Our target is a SUKH-4 family immunity protein from Streptomyces, possibly a single domain of it: MSSAEDYEISFGLPAEFDDGYVWRRAVQESQGWKFPEGVEALIKIGNFPISAVVIDPATGIVYQYTDASMEAIPVHADVSSLAKTIGSFVAYVENYTRADDDEDVEYARRKREVDAIHDAIRLVDPLPFAHECSEWVEMSDNLEGGIYT

We start from this 63-residue minibinder: MDEERKRKLLEFFLDGIPLSAKRFKKELEEYGNSELTQKMMSDLEELEEFVEDAREYYREYLE

The predicted pose of the binder on its target:
Amino acid sequence: MSSAEDYEISFGLPAEFDDGYVWRRAVQESQGWKFPEGVEALIKIGNFPISAVVIDPATGIVYQYTDASMEAIPVHADVSSLAKTIGSFVAYVENYTRADDDEDVEYARRKREVDAIHDAIRLVDPLPFAHECSEWVEMSDNLEGGIYT
Amino acid sequence: MDEERKRKLLEFFLDGIPLSAKRFKKELEEYGNSELTQKMMSDLEELEEFVEDAREYYREYLE
Repeated sequence: MSSAEDYEISFGLPAEFDDGYVWRRAVQESQGWKFPEGVEALIKIGNFPISAVVIDPATGIVYQYTDASMEAIPVHADVSSLAKTIGSFVAYVENYTRADDDEDVEYARRKREVDAIHDAIRLVDPLPFAHECSEWVEMSDNLEGGIYT
Repeated sequence: MDEERKRKLLEFFLDGIPLSAKRFKKELEEYGNSELTQKMMSDLEELEEFVEDAREYYREYLE
């Protein structure tokens, strides 16, 4: 967990751009990047580990955007959903304590707790965990697997 | 969870993902005063407030 590879997880493309930076469809598509249909601009509002957190100002939909996949993937219906998702994971991290030495028991407990987060967020937003490449899915898998615990 | 890993995850959620959006609000002004842009600004202000409150609450873990 403390290998050089752990420190390679960075705010890659997002770290190179200030908040408020605007990716424009015509420019990005000329460089081979895919833009969602109907989206003309994406404005940076934050960072995931390997992608930008961006918003379409015409709809309010939040995407993750990265040169690794060269496409923008919708991850939140609005910023309120983003905030609720952040808050849910912060609460999980804050309150997590290992309760049992048996890894099978601990895995089952972590999975139940992460599944509960998924269920609660899905009540208000179907997007955060819908795409298999969502960084929230990767974060959830890592939390379930005990990589951060 | 050991304290160092907890601190790193909290820093990620509180510093890494939600950055100050002052410049984002400035860019949004170009899109007018619609109900949508007002909601985006309001939601972002609430997110910023949440992050600041959380940073103060977790101060000993974030410094």

Let's look at the site. The binder's first helix runs across a hydrophobic stretch of the target that includes Phe48, Phe89, Val93, Trp136, Met139 and Tyr148, then passes over the strands carrying Ile43, Ile45 and Ile55. Its second helix returns past the target's Pro57, Asp78, Val79 and Ala83. The structures and binding effects you will meet, however plausible, are predictions and not measurements. Each round mutates the best binder so far, which we call the incumbent.

## Round 1: F24M, L28F, L36H

The change is F24M with L28F and L36H, and the predicted effect is a looser hold on the target. The binder's Phe24 lies against target Ile43, Ile45 and Ile55. Methionine keeps only Ile45, though the new Phe28 picks up the others. Meanwhile, His36 only grazes target Ala58 and Thr59, where leucine sits snugly. Losing that fit may matter, but we cannot separate the three mutations.

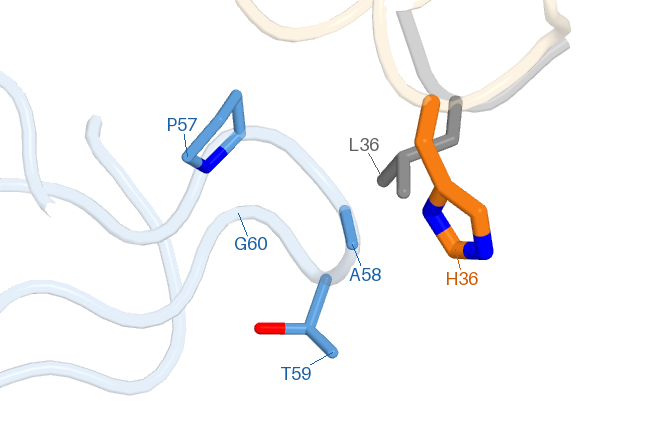
L36H beside target Pro57, Ala58, Thr59 and Gly60, with the old side chain gray, the new one orange and target residues blue. Throughout, dashed lines are the polar contacts of just the one model drawn; only those that persist from model to model count as bonds in the text.

## Round 2: I17E, D43N, Y58L

All told, the I17E, D43N, Y58L variant is predicted to bind far more weakly. It cannot be placed reliably, so we reason from the incumbent. There, Ile17 nestles among target Phe48, Ile86 and Trp136, Asp43 lies near target Asp78, and Tyr58 covers target Val90 and Glu94. My main suspect is the glutamate, since a charge is costly to bury among hydrophobic groups.

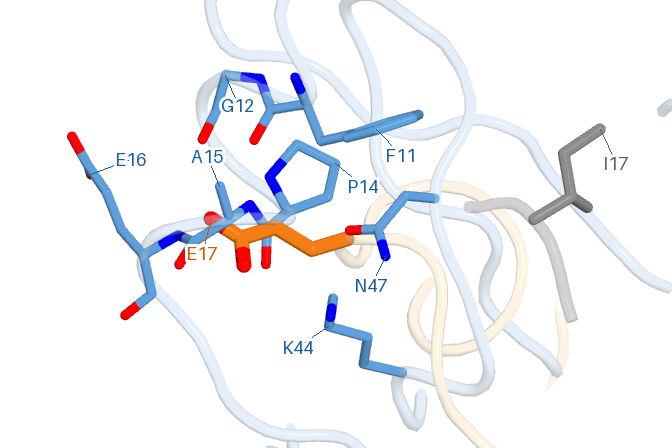
I17E laid onto the incumbent's pose, with target residues including Phe11, Lys44 and Asn47.

## Round 3: L47K

If L47K is engineered into this binder, the target is expected to find it a far looser partner. The binder's Leu47 rests on target Ala83, and with lysine no dependable binding arrangement emerges. Here a single mutation is responsible. The likely reason is that this nonpolar patch offers a charged amine nothing in exchange for the water it must shed.

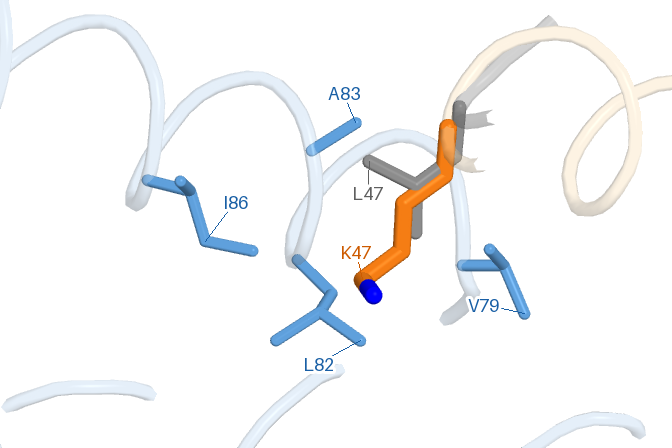
L47K with target Val79, Leu82, Ala83 and Ile86.

## Round 4: F12W, Y58E

With F12W and Y58E installed, we have a predicted inferior binder. Its Phe12 meets target Phe11, Phe48, Pro49 and Met139, whereas the bulkier tryptophan keeps only Pro49 and adds Tyr148. Glu58 gives up the tyrosine's contact with target Val90 and Glu94. Either loss could account for the result.

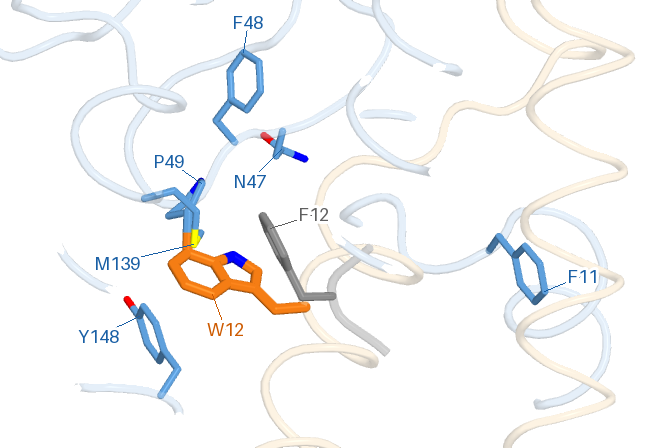
F12W with target residues including Phe48, Pro49, Met139 and Tyr148.

## Round 5: E3L

Should the binder carry E3L, its computed affinity rises, and this variant becomes the incumbent. The contacts don't explain why. Neither glutamate nor leucine holds steadily to the target here, and some contacts elsewhere disappear, including that of binder Met1 with target Tyr148.

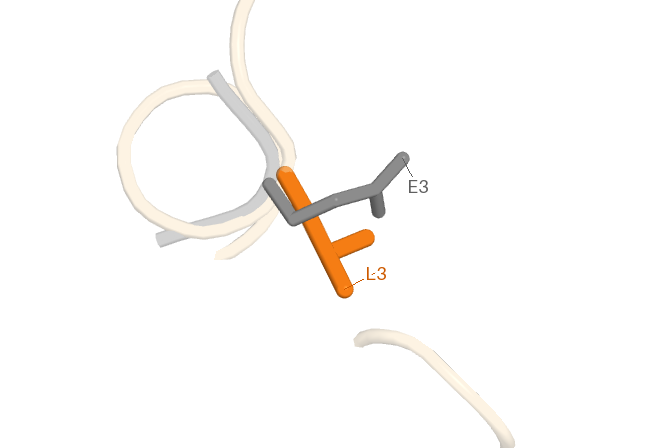
E3L, with no target residue close enough to be drawn.

## Round 6: F12N, R55S

Now the change is F12N with R55S, and the modelled hold is far looser. We get no trustworthy placement. In the incumbent, Arg55 has no lasting contact, while Phe12 lies against target Phe48, Pro49 and Met139. Replacing that ring with a small polar amide is the likelier cause, although serine could also weaken the second helix.

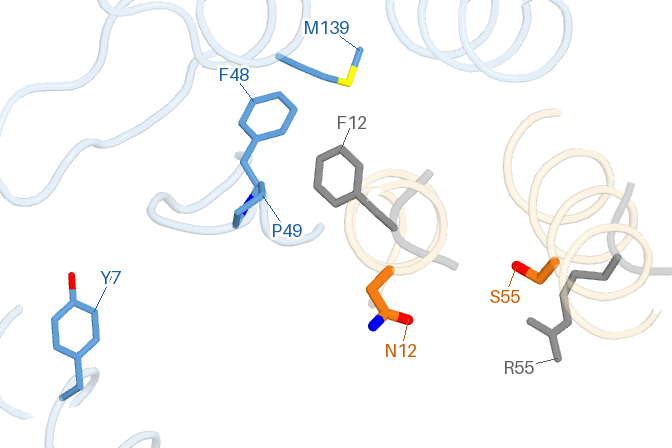
F12N and R55S, with target Tyr7, Phe48, Pro49 and Met139.

## Round 7: L14I, D43L

Taken together, L14I and D43L give much weaker predicted binding. The binder's Leu14 touches target Val90, and its Asp43 sits by target Val79 and Ser80, close to the like charge of Asp78. You might expect removing that repulsion to help, yet the variant finds no convincing pose. Perhaps position 43 needs its aspartate, or perhaps isoleucine, which branches near the backbone, fits poorly at 14.

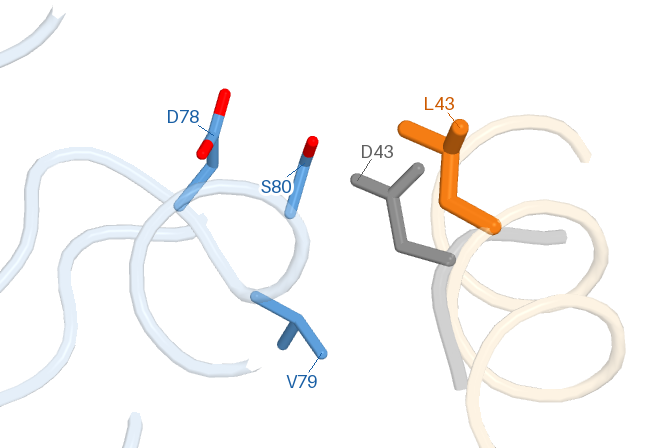
D43L laid onto the incumbent's pose, with target Asp78, Val79 and Ser80.

## Round 8: K6F, S20N, F24A

If we build in K6F, S20N and F24A, the target is predicted to find a tighter partner. The binder's Lys6 touches target Val93 and hydrogen-bonds to the backbone of Glu94. With phenylalanine there, in a shifted pose, the ring settles among target Phe89, Val93, Met139, Leu143 and Tyr148, a natural home for an aromatic group.

Further along, Asn20 meets target Lys44, Ile45 and Gly46, where serine has no steady partner, while Ala24 surrenders most of the old ring's contact with the strands. The gains presumably outweigh that loss, though no one mutation can take the credit. All three go forward.

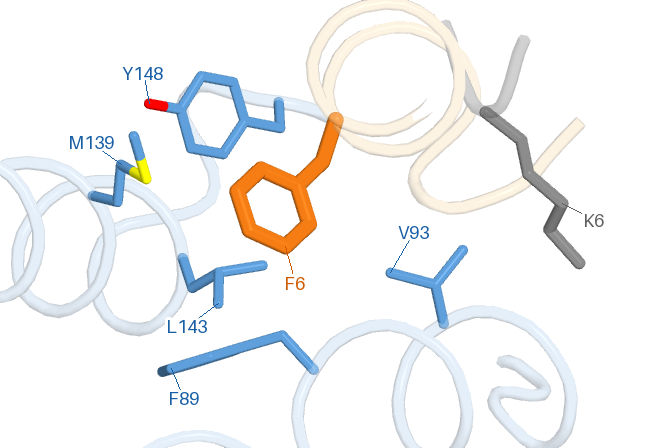
K6F with target Phe89, Val93, Met139, Leu143 and Tyr148, the old binder laid onto the new pose.

## Round 9: M40Q

With M40Q in place, the design is computed to be a far inferior binder. Like methionine, glutamine lies against target Ile55, Pro57 and Gly60, and it even adds a hydrogen bond to the Pro57 backbone. So the local contacts don't explain the drop. Far away, the binder's Asp2 loses target Tyr96 and its Leu3 loses target Tyr92 and Val93, which may contribute.

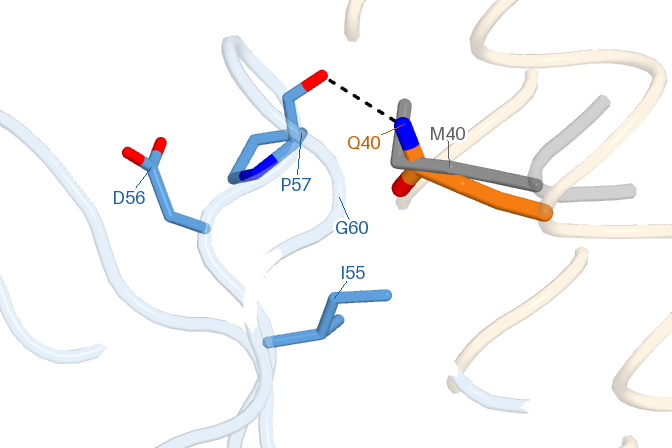
M40Q with target Ile55, Asp56, Pro57 and Gly60.

## Round 10: R5L, L10K

Should the binder carry R5L and L10K, its predicted affinity falls. Its Arg5 hydrogen-bonds to the backbone of target Ile147 and leans on Tyr148; in the variant's shifted pose, leucine meets target Tyr96 instead. Lys10 abandons the patch of target Phe89, Val90 and Val93 that Leu10 covers. A charge is probably unwelcome there, but both mutations may count.

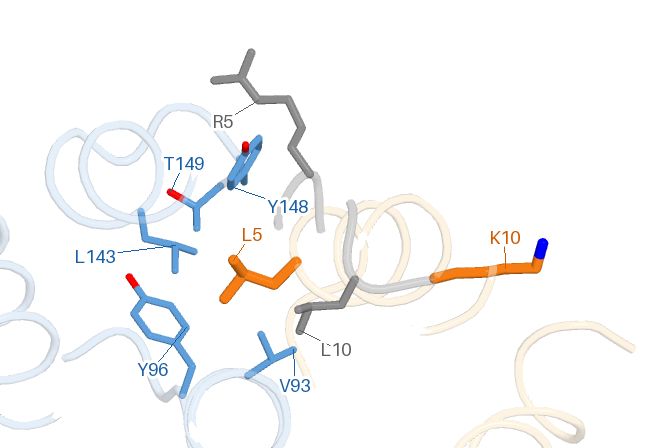
R5L and L10K with target residues including Val93, Tyr96 and Tyr148, the old binder laid onto the new pose.

## Round 11: F6G, A21P

The change here is F6G with A21P, and the expected hold is far looser. Gly6 merely brushes target Ile147, vacating the hydrophobic pocket that Phe6 fills, and the pose moves. Pro21 loses the alanine's faint touch on target Ile45. Glycine and proline both tend to destabilize helices, so we may be damaging the fold as well as the interface.

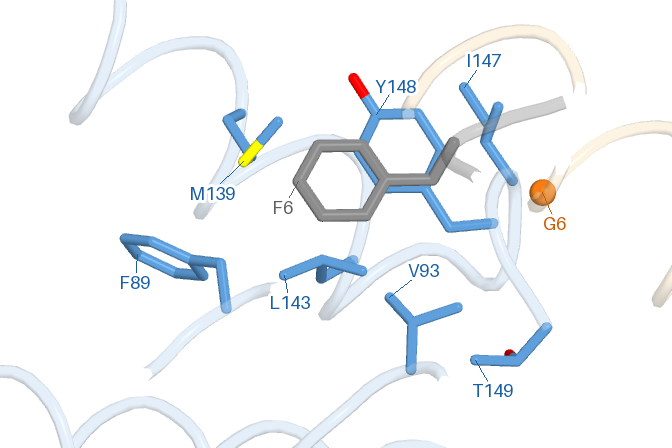
F6G with target residues including Phe89, Met139, Ile147 and Tyr148.

## Round 12: R5G

All told, the R5G variant binds about the same in the prediction, and the incumbent stays. The arginine's contacts with target Ile147 and Tyr148 give way to a hydrogen bond between the backbones of binder Gly5 and target Tyr148. This side chain looks dispensable, which turns suspicion in round 10 toward L10K.

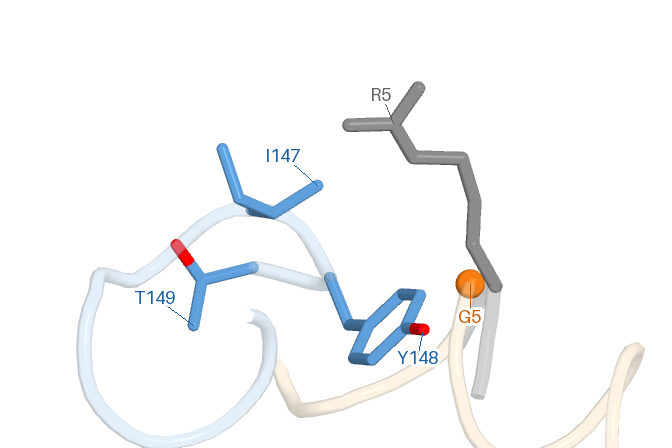
R5G with target Ile147, Tyr148 and Thr149.

## Round 13: F6L

If F6L is engineered in, the target is expected to find the binder a looser partner. Where the ring reaches target Phe89, Val93, Met139, Leu143 and Tyr148, leucine only skims Val93, and the binder's Asp2 and Leu3 lose contacts too. This round isolates position 6. Being hydrophobic is apparently not enough, and the pocket seems to need the ring's size and shape.

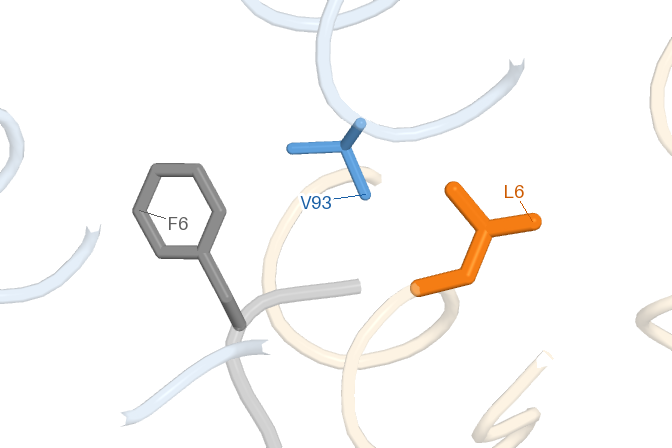
F6L with target Val93, the old binder laid onto the new pose.

## Round 14: F13I, L44I

With F13I and L44I installed, we have a predicted superior binder. Its Phe13 contacts target Asn47, Phe48 and Ile86. Isoleucine lets go of Asn47 but adds Pro49, Trp136 and Met139, and the binder's neighboring Phe12 gains target Phe48 and Pro49. Ile44 keeps the leucine's contact with target Val79 but loses Ile45. A better fit around position 13 is the natural inference, though neither mutation is tested alone. Both join the incumbent.

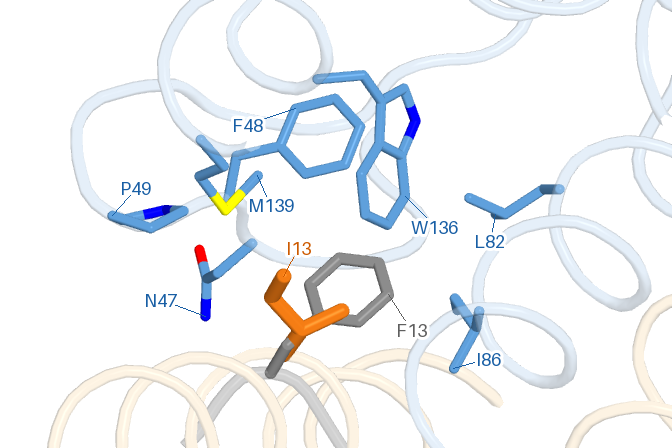
F13I with target residues including Phe48, Pro49, Ile86, Trp136 and Met139.

## Round 15: G16T

Should the binder carry G16T, its modelled affinity holds roughly steady, so glycine stays. Gly16 hardly reaches the target's strand, while threonine rests against target Gly46 and Asn47 and hydrogen-bonds to the Asn47 backbone. However, binder Ile13 loses target Trp136, which may cancel the gain.

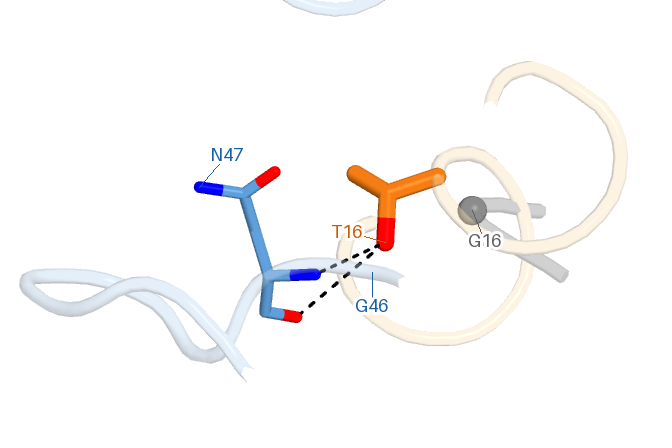
G16T with target Gly46 and Asn47.

## Round 16: E4K, G16T, A54Q

The change is E4K, G16T and A54Q together, and the predicted hold is neither clearly tighter nor looser. Thr16 repeats its strand contacts, and Ile13 again loses target Trp136. Binder position 4 only grazes target Tyr148 with either charge, and Gln54 just reaches target Val90 and Glu94, which alanine does not. Such marginal contacts probably count for little, and the incumbent stands.

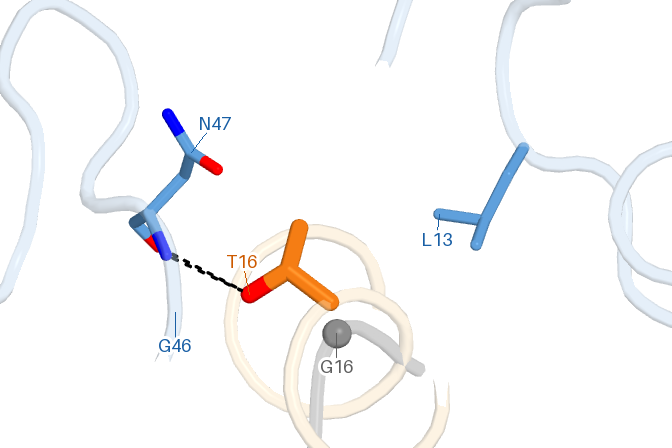
G16T with target Leu13, Gly46 and Asn47.

## Round 17: P18L, M40Q

Overall, the P18L, M40Q variant is computed to bind much like the incumbent, and it is not kept. Neither proline nor leucine at binder position 18 engages the target steadily. Gln40 again keeps the methionine's partners and hydrogen-bonds to the backbone of target Pro57. Why no large penalty, as in round 9? Removing a proline from the helix might compensate, or the newer incumbent might be more tolerant. The contacts don't settle it.

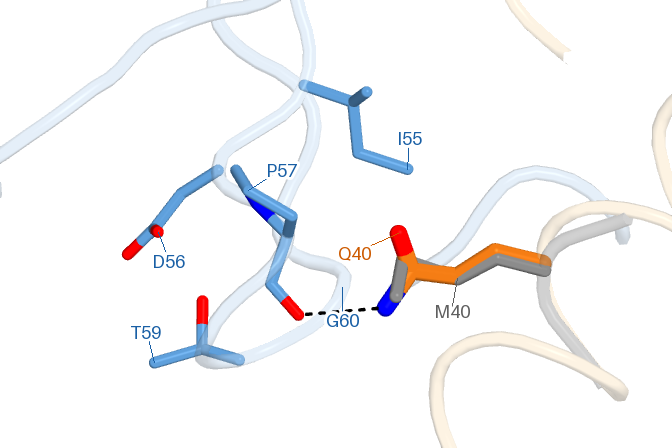
M40Q with target residues including Ile55, Pro57 and Gly60.

## What this target wants

The best design comes from round 14. It carries E3L, K6F, F13I, S20N, F24A and L44I, has a confidently modelled interface, and is predicted to bind far better than our starting point.

Here is its sequence: MDLERFRKLLEFILDGIPLNAKRAKKELEEYGNSELTQKMMSDIEELEEFVEDAREYYREYLE

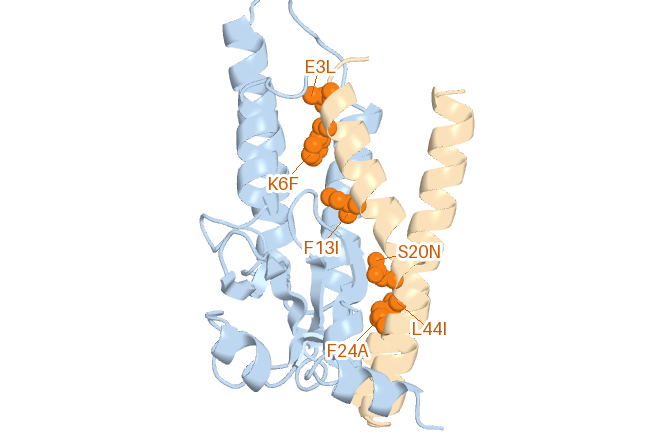
The whole final complex, with the target pale blue, the binder pale orange and side chains that differ from the start as orange spheres.

The predictions favor a well-fitted hydrophobic face on the binder's first helix. They prefer phenylalanine to leucine at position 6, in the pocket formed by target Phe89, Val93, Met139, Leu143 and Tyr148. The binder's Leu3, Leu9 and Leu10 extend that face, and its Phe12 and Ile13 cover the region around target Phe48 and Pro49. Bigger is not always favored: the best design has isoleucine at 13 and alanine at 24 in place of rings, though each arrives with other mutations.

On the second helix, the predictions favor leucine at 47, against target Val79, Leu82 and Ala83. Methionine is the safer choice at 40, where the cost of glutamine seems to depend on context. Polar groups line the edges: binder Asn20 lies along the target's strand, and binder Arg7, Arg23 and Lys39 form salt bridges with target Glu94, Asp19 and Asp78, respectively.

What should you avoid? The predictions argue most directly against lysine at binder position 47 and a smaller side chain at 6, and more tentatively against charged or polar residues at 10, 12 and 17. Nor do they reward the extra hydrogen bonds at 16 and 40, so give the hydrophobic fit your attention first.